# Nanobody recognition of a DUF4253 domain-containing protein

A tryptophan near the end of the target chain marked the binding site, accompanied by a phenylalanine, a loop tyrosine, a helical surface and several acidic residues. The target was a DUF4253 domain-containing protein from Flavobacteriales, and the binder was a nanobody. All structures and binding outcomes described here were computed, and none was measured.

Target sequence: MKNIITYLFFFLALISCEQTKKLNTDETKLIQEINLDQEIAEKIKGLSTGVFEVSKGNKDRDILFEDFQNLKNYSKNLPKAIKIKATAENASQIVKRFKQVLKDKKLIVYKSAENYGNQDDIITILQSDNKFEALIFEATNGVNYDIHTQLIIDRLKDWDSKYGIELDGVGGDFVSGEFKNKPTDIPKFTKEMYDFCPDIVEQGVGSIKGLENTLKESNQFFLWWD

Starting nanobody: QLQLQESGPGLVKPSETLSLTCTVSGGSVNTFNQYWGWIRQPPGKGLEWIGHIFFGGSTKYNPSLENRVTISVDTSKNQFSLKLSSVTAADTAVYYCARGYIRRREPGDFDYRGQGTLVTVSS

Computed backbone of the complex, before any changes:
Amino acid sequence: MKNIITYLFFFLALISCEQTKKLNTDETKLIQEINLDQEIAEKIKGLSTGVFEVSKGNKDRDILFEDFQNLKNYSKNLPKAIKIKATAENASQIVKRFKQVLKDKKLIVYKSAENYGNQDDIITILQSDNKFEALIFEATNGVNYDIHTQLIIDRLKDWDSKYGIELDGVGGDFVSGEFKNKPTDIPKFTKEMYDFCPDIVEQGVGSIKGLENTLKESNQFFLWWD
Amino acid sequence: QLQLQESGPGLVKPSETLSLTCTVSGGSVNTFNQYWGWIRQPPGKGLEWIGHIFFGGSTKYNPSLENRVTISVDTSKNQFSLKLSSVTAADTAVYYCARGYIRRREPGDFDYRGQGTLVTVSS
């Protein structure tokens, strides 16, 4: 009797994560506008801490893009996007779990804000079949380092062609993801990454050798311009 | 959900080495944008940052302790550890392991910590 009750509580704790949450009327309209399946949306909301809302991306996008002929008019035909809050761990789980099924529906999912545990992270679902459009939508930049959005996109396209990448996070000042096939010349790649994004060393891992060791041990990348 | 569990001896003799291990579950010590660290709270005093380690081996230590502290990571066991050498009664404290993000810039600015373990330094 006592052992059965103990196993039941333990078993319930292990399976309690698979919850869904019903959408309200406004959310139902939003998911229909982006062609997000209601069943998938309810599973995502079950892992979340909030409600689906419209996302318009980075509020400074037009200013950041005003001098770039190919980007300055982007907001005139803004793709549809929605966002929802989740804990950092659940946000990462949402991106990992739903990336492929959303991609099949021409939706890309990514963590659009990391709040370092001070508050919930933000997940964005963007109607697009081009993962690099997330960087345009979010106006990802390091302009204080003369690293503009198109330069980041060009670098990531080069990495994608060489190594294959998946994007997990795309925000105003960061991009994160994973290599499908890690770079083979790690010392050379470390220098390339440091030259492009000095803050990952200067304010992050603390040394170029530390960055090199990190890249040997992981297929992940993280770029951020403070 | 992320969980951090401290383990190690609750009693350490003066002049010996205090050794603690933190086991990570619901997360991974080899996550690029995170660092792993230790804080302590002596009886009747505030929290004191001991140090932290990034995946890849880079460390930062509290200058007051740096000559006695080693923090390391074992990625195969999903664990990180603290060694504090030459302990005295002043090292008696509750010790917590903790997780932080690279973009949290202040030393000791962790967003998650374990429940803590009391380590007593006594003959």

Residues were numbered sequentially along each chain, without an antibody numbering scheme. At the start, the nanobody's CDR1 loop placed F32 among target residues including L215 and F222. CDR2 lay against the helical surface, and CDR3 reached target Y116 and W224. Each design was made from, and compared with, the best one so far, called the template.

## Design 1: I102M

With I102M in CDR3, predicted affinity was higher, and this design became the template. Methionine lay against target G204 and W224, as isoleucine had. Elsewhere, the backbone of binder N30 gained a hydrogen bond to target Q220, while binder D111 left target Y116. An unbranched, flexible side chain may have fitted the same surface more comfortably.

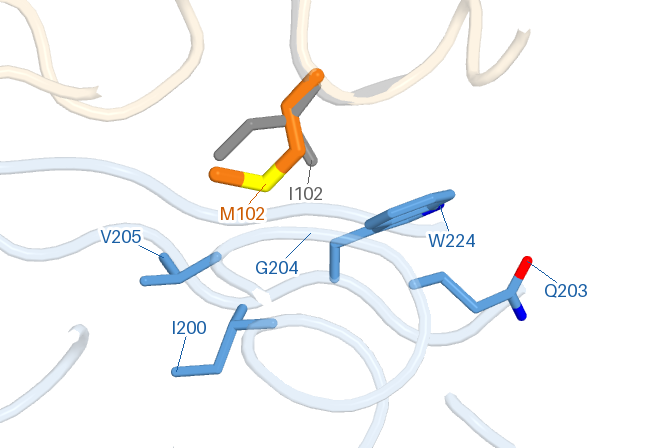
I102M is shown near target G204, V205 and W224, with the old side chain in gray, the new one in orange and target residues in blue. In every panel, a dashed line is a polar contact in that particular model; the text counts only contacts that most of the models share.

## Design 2: R103I

R103I, at the next CDR3 position, underperformed in silico and was not kept. Isoleucine preserved the contacts with target Y116, F222 and W224, but lacked arginine's hydrogen bond to Y116 and its salt bridge to target D173. Binder M102 also traded target W224 for F222. In this template, the polar losses apparently went uncompensated.

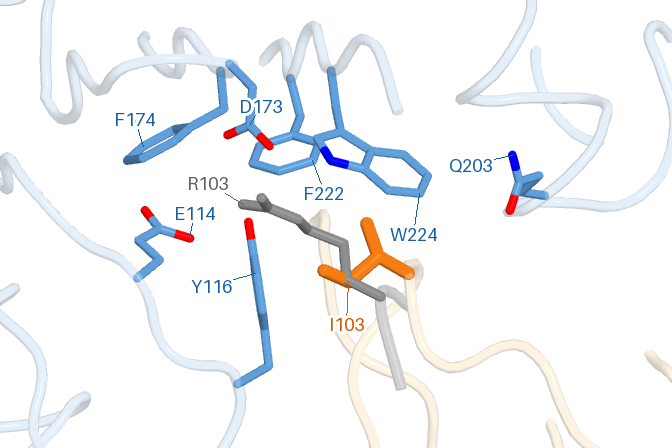
R103I is shown among target Y116, D173, F222 and W224.

## Design 3: D111N

The modelled interaction got weaker with D111N in CDR3, so aspartate stayed. Both side chains rested against target G117, and the contacts did not explain the difference. Since the two are nearly alike in shape, the loss of negative charge was one possible cause.

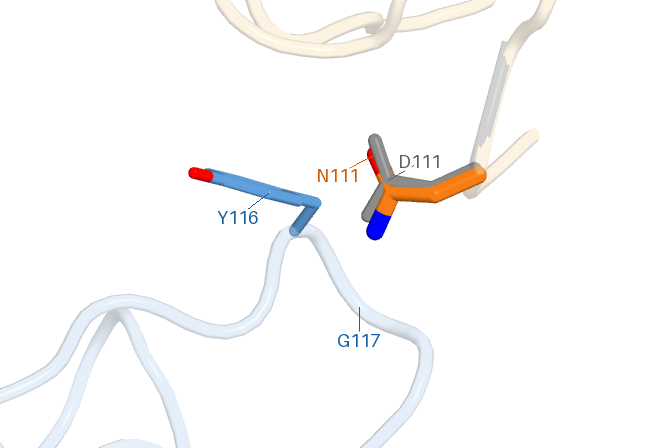
D111N is shown beside target Y116 and G117.

## Design 4: F55L

F55L in CDR2 was predicted to stabilize the complex and joined I102M in the template. Phenylalanine had spread across target T214, E217 and S218. Leucine touched only T214, but its backbone also formed a hydrogen bond to that residue, and binder D111 regained target Y116. The smaller side chain may have let the main chain settle closer to the helix.

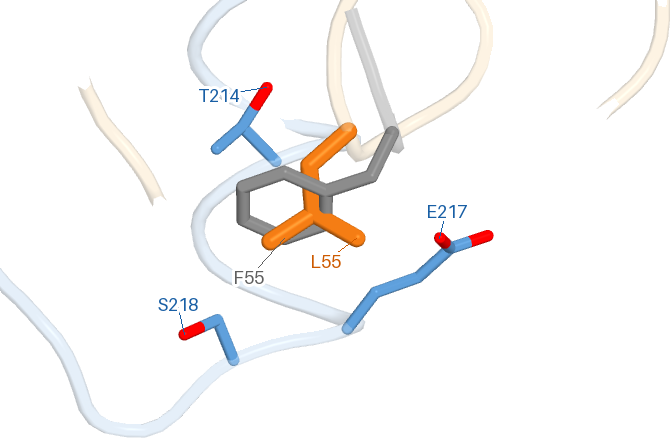
F55L is shown against target T214, E217 and S218.

## Design 5: M102G

Predicted affinity was far lower with M102G in CDR3, and methionine was retained. In the template it had covered target G204 and F222, whereas glycine only grazed Q203 and W224. The nanobody shifted, and its N30 and F32 lost their backbone hydrogen bonds to target Q220. New contacts elsewhere did not make up for this, suggesting that bulk at position 102 helped seat the whole binder.

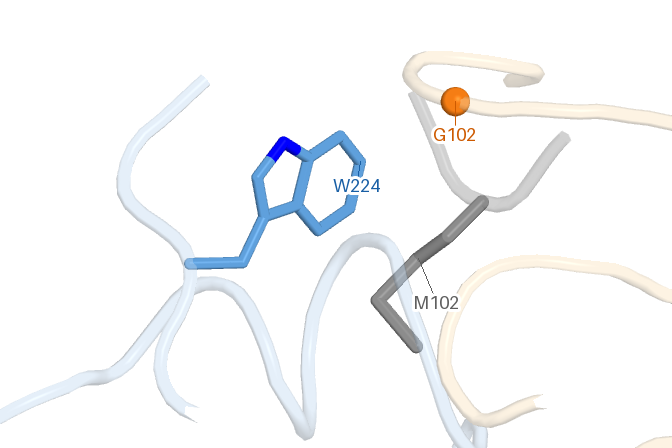
M102G is shown near target W224, with the old binder laid onto the new pose.

## Design 6: L55G

L55G in CDR2 underperformed the template in silico and was dropped. Glycine scarcely reached target T214, giving up both leucine's packing and the backbone hydrogen bond. Binder N30 switched from target Q220 to E217. The earlier benefit of leucine therefore seemed to involve more than removing a ring: some side chain was probably needed to hold the loop against the helix.

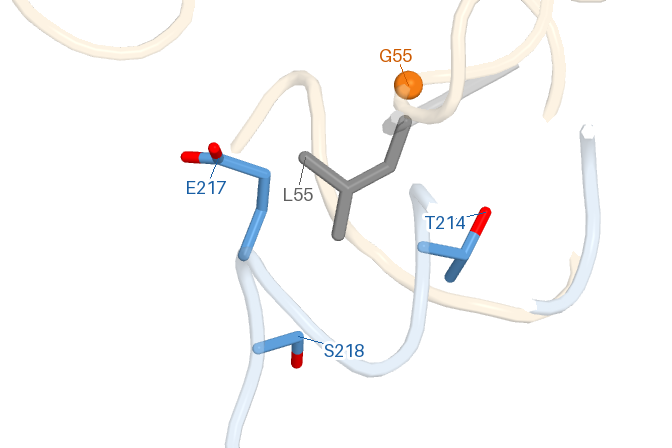
L55G is shown alongside target T214, E217 and S218.

## Design 7: R104L

R104L in CDR3 left predicted affinity about the same, and the template kept arginine. Leucine still lay against target Y116, although the hydrogen bonds to that residue's backbone and to target N118 disappeared. Those bonds evidently contributed little in this arrangement, as can happen when water serves polar groups equally well.

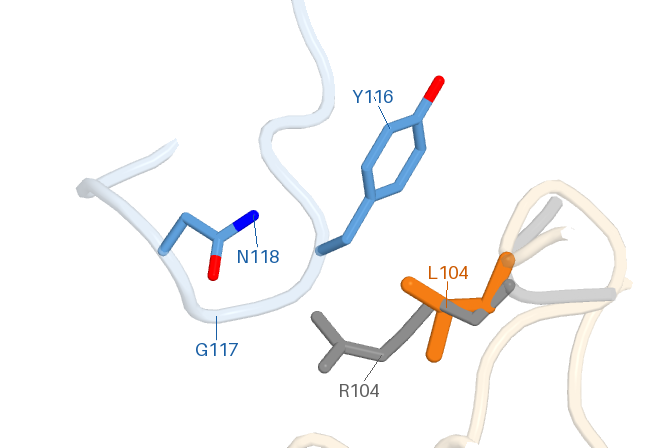
R104L is shown next to target Y116, G117 and N118.

## Design 8: R103I/R105V

The paired CDR3 substitutions R103I/R105V outperformed the template in silico, and both were carried forward. Isoleucine again kept target Y116, F222 and W224 while forfeiting arginine's polar bonds. At position 105, arginine had contacted target Q203 and W224 and formed a salt bridge with D226. Valine instead rested on target G204 and made a hydrogen bond between its own backbone and that of Q203.

Between them, binder R104 left target Y116. In the new template it lay against target W224, paired with D226 and bonded to the backbone of Q203. Because R103I alone had been unfavorable, the gain appeared to require R105V, either by itself or in cooperation with isoleucine, perhaps through this rearrangement of the loop.

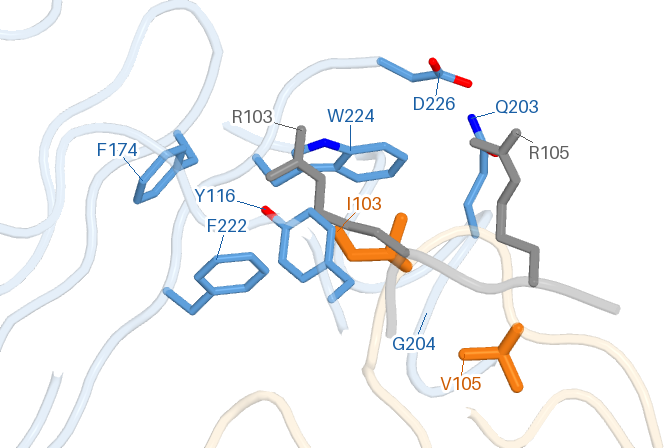
R103I/R105V is shown with target Y116, Q203, G204, F222, W224 and D226.

## Design 9: D111N

On this template, D111N left the modelled interaction essentially unchanged and was not adopted. Either residue touched target G117, just as before. The contacts did not reveal why the earlier penalty had vanished, though the negative charge may have mattered less in a CDR3 with fewer arginines.

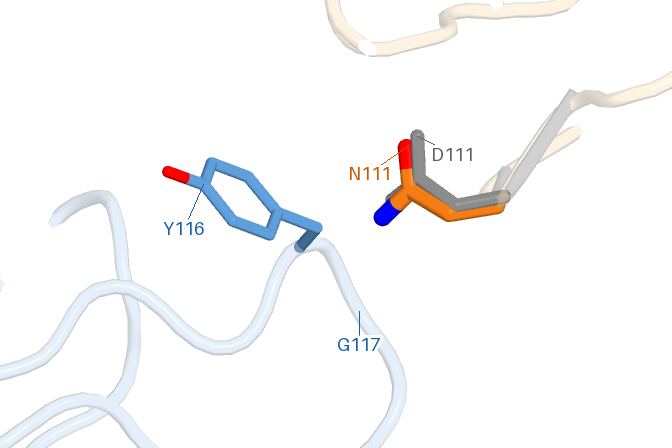
D111N is shown near target Y116 and G117.

## Design 10: F54T

F54T in CDR2 was predicted to destabilize the complex severely, so phenylalanine remained. Its ring had covered target G204 and V205, while threonine offered a hydrogen bond to the V205 backbone. Binder R104 also lost its hold on target Q203, W224 and D226. Glycine leaves the main chain accessible to a flat ring, and the new hydrogen bonds from CDR2 were apparently a poor exchange for that cover.

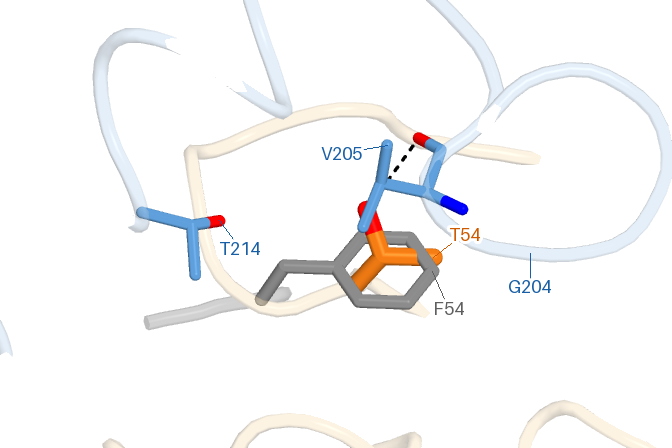
F54T is shown with target G204, V205 and T214.

## Design 11: L55F

Returning CDR2 to its original sequence with L55F made predicted affinity much lower, and the reversal was discarded. Leucine had provided a backbone hydrogen bond to target T214 and contact with E217. The variant could not be placed reliably on the target, so no new contacts could be read. The result agreed in direction with the earlier preference for leucine.

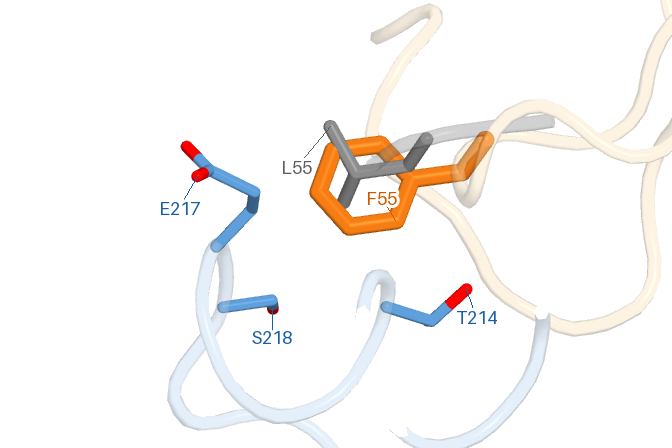
L55F is shown near target T214, E217 and S218.

## Design 12: S58N/V105W

S58N/V105W, spanning CDR2 and CDR3, greatly underperformed in silico and was set aside. Serine had made little contact, and asparagine added hydrogen bonds to target T214 and the backbone of G210. Tryptophan, however, only brushed target Q203, losing valine's backbone bond there and its contact with G204. Binder F54 lost G204 too. The bulky indole was a plausible cause, but neither substitution was tested alone.

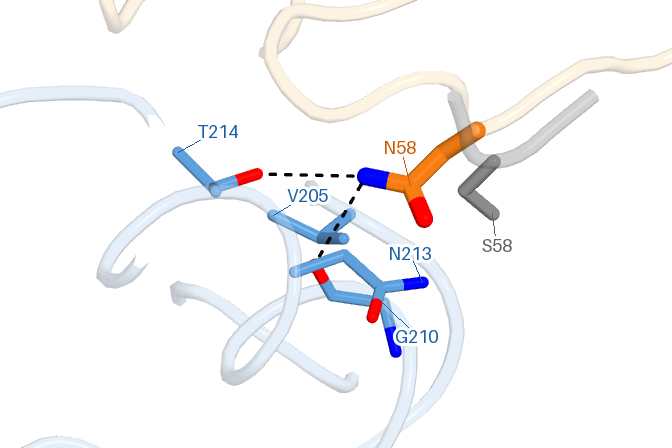
S58N is shown among target V205, G210, N213 and T214.

## Design 13: V105M

With V105M in CDR3 the modelled interaction got weaker, leaving valine in the template. Methionine gave up target Q203 and G204 for a glancing contact with Y116, and binder R104 lost its bonds to target Q203 and D226. Valine, being short and branched near the backbone, may have favored the loop shape that these bonds required.

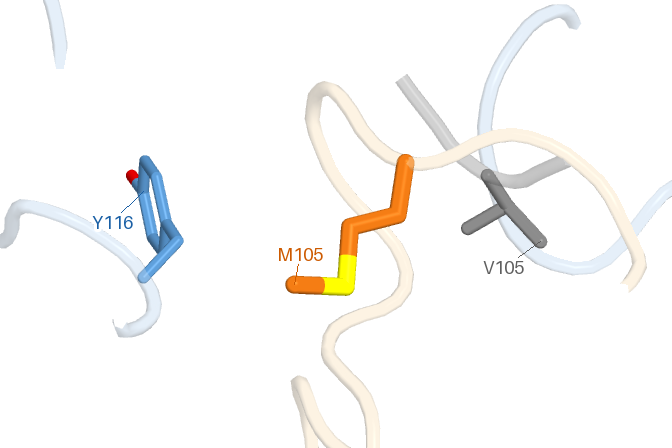
V105M is shown near target Y116, with the old binder superimposed on the new pose.

## Design 14: R104L

R104L on this template was predicted to destabilize the complex markedly, and arginine was kept. Leucine hardly touched target Y116 and replaced none of arginine's contacts with Q203, W224 and D226. Neighboring binder V105 also came away from target Q203 and G204. A substitution that had been neutral in design 7 was now costly, probably because R104 had taken over the salt bridge once made by R105.

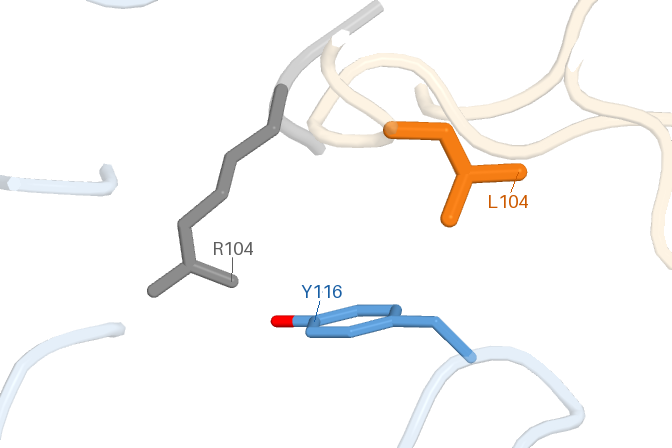
R104L is shown beside target Y116, with the old binder overlaid on the new pose.

## Design 15: F32M

Predicted affinity was lower for F32M in CDR1, which was not carried forward. Methionine maintained contact with target T214, Q220 and F221, along with the backbone hydrogen bond to Q220, but missed L215 and F222. Binder R104 also lost contacts with target Q203 and W224. The broad, rigid ring presumably filled this largely hydrophobic site better than a flexible chain.

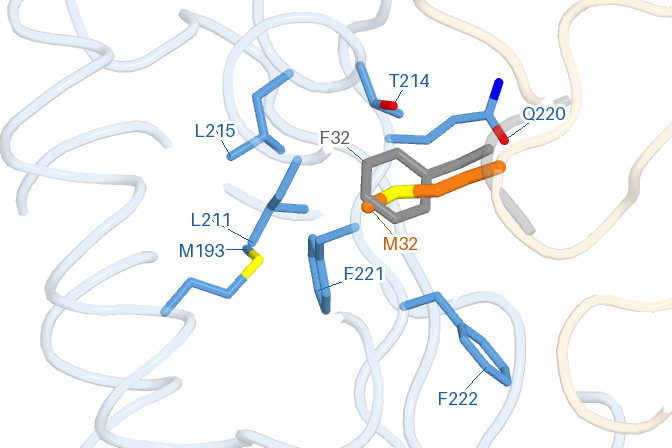
F32M is shown among target T214, L215, Q220, F221 and F222.

## Design 16: D111W

D111W in CDR3 underperformed by a wide margin in silico, and the template stood. Tryptophan added target Y116 to the existing contact with G117. Meanwhile, binder R104 lost its backbone bond to target Q203, and binder V105 left target G204. The large ring may have gained its local contact by disturbing more valuable parts of the loop.

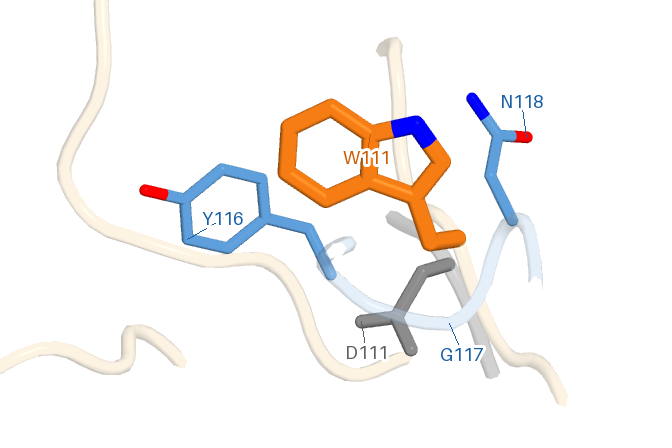
D111W is shown against target Y116, G117 and N118.

## Design 17: G56A

The modelled interaction got much weaker with G56A in CDR2, and glycine was retained. Both residues only skimmed target N213 and E217, so the local contacts explained little. Farther away, binder R104 and V105 lost their backbone bonds to target Q203, and the salt bridge to target D226 broke. Glycine may have allowed a backbone turn or close approach that an added methyl group hindered.

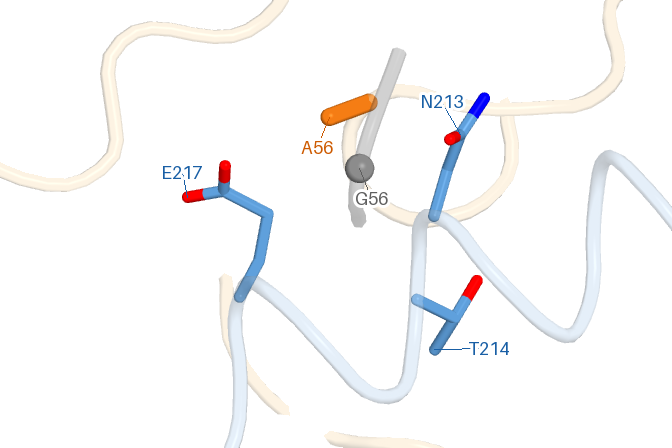
G56A is shown near target N213, T214 and E217.

## The final template: F55L/I102M/R103I/R105V

Design 8 was the best overall, with a confidently modelled interface and far higher predicted affinity than the starting nanobody.

Final sequence: QLQLQESGPGLVKPSETLSLTCTVSGGSVNTFNQYWGWIRQPPGKGLEWIGHIFLGGSTKYNPSLENRVTISVDTSKNQFSLKLSSVTAADTAVYYCARGYMIRVEPGDFDYRGQGTLVTVSS

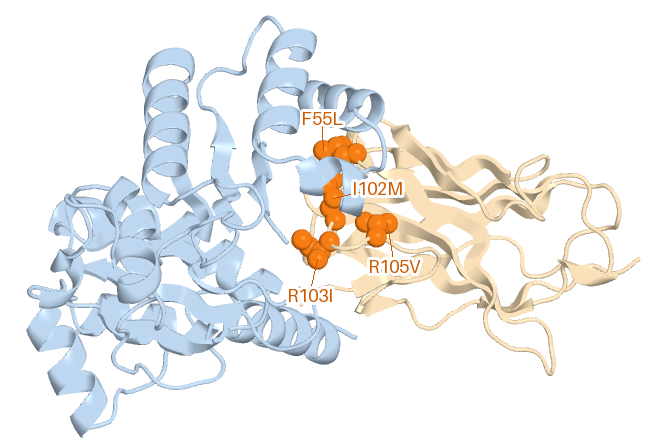
The whole final complex is shown with the target in pale blue, the binder in pale orange and the side chains that differ from the start as orange spheres.

## What the target wanted from a binder

The predictions favored aromatic rings at binder positions 32 and 54, the first against target L215 and F222, the second over G204 and V205. In CDR2 they preferred leucine at 55 to either phenylalanine or glycine, and glycine at 56 to alanine. Binder N33, R99 and Y101 contacted target E114, E89 and Y116, respectively, but were never varied.

In CDR3, the favored arrangement had methionine at 102, isoleucine at 103 against the target's aromatic residues, arginine at 104 reaching target D226, and a compact valine at 105, with the last two bonded to the backbone of target Q203. These preferences were linked: isoleucine was favored only alongside valine, and R104 mattered only once that pair was present.

The models disfavored glycine at 102, methionine and probably tryptophan at 105, and tryptophan at 111, where aspartate was the safest choice. Several unfavorable designs gained a local contact while loosening the hold of binder R104 or V105, so the predictions favored preserving that segment over adding contacts elsewhere.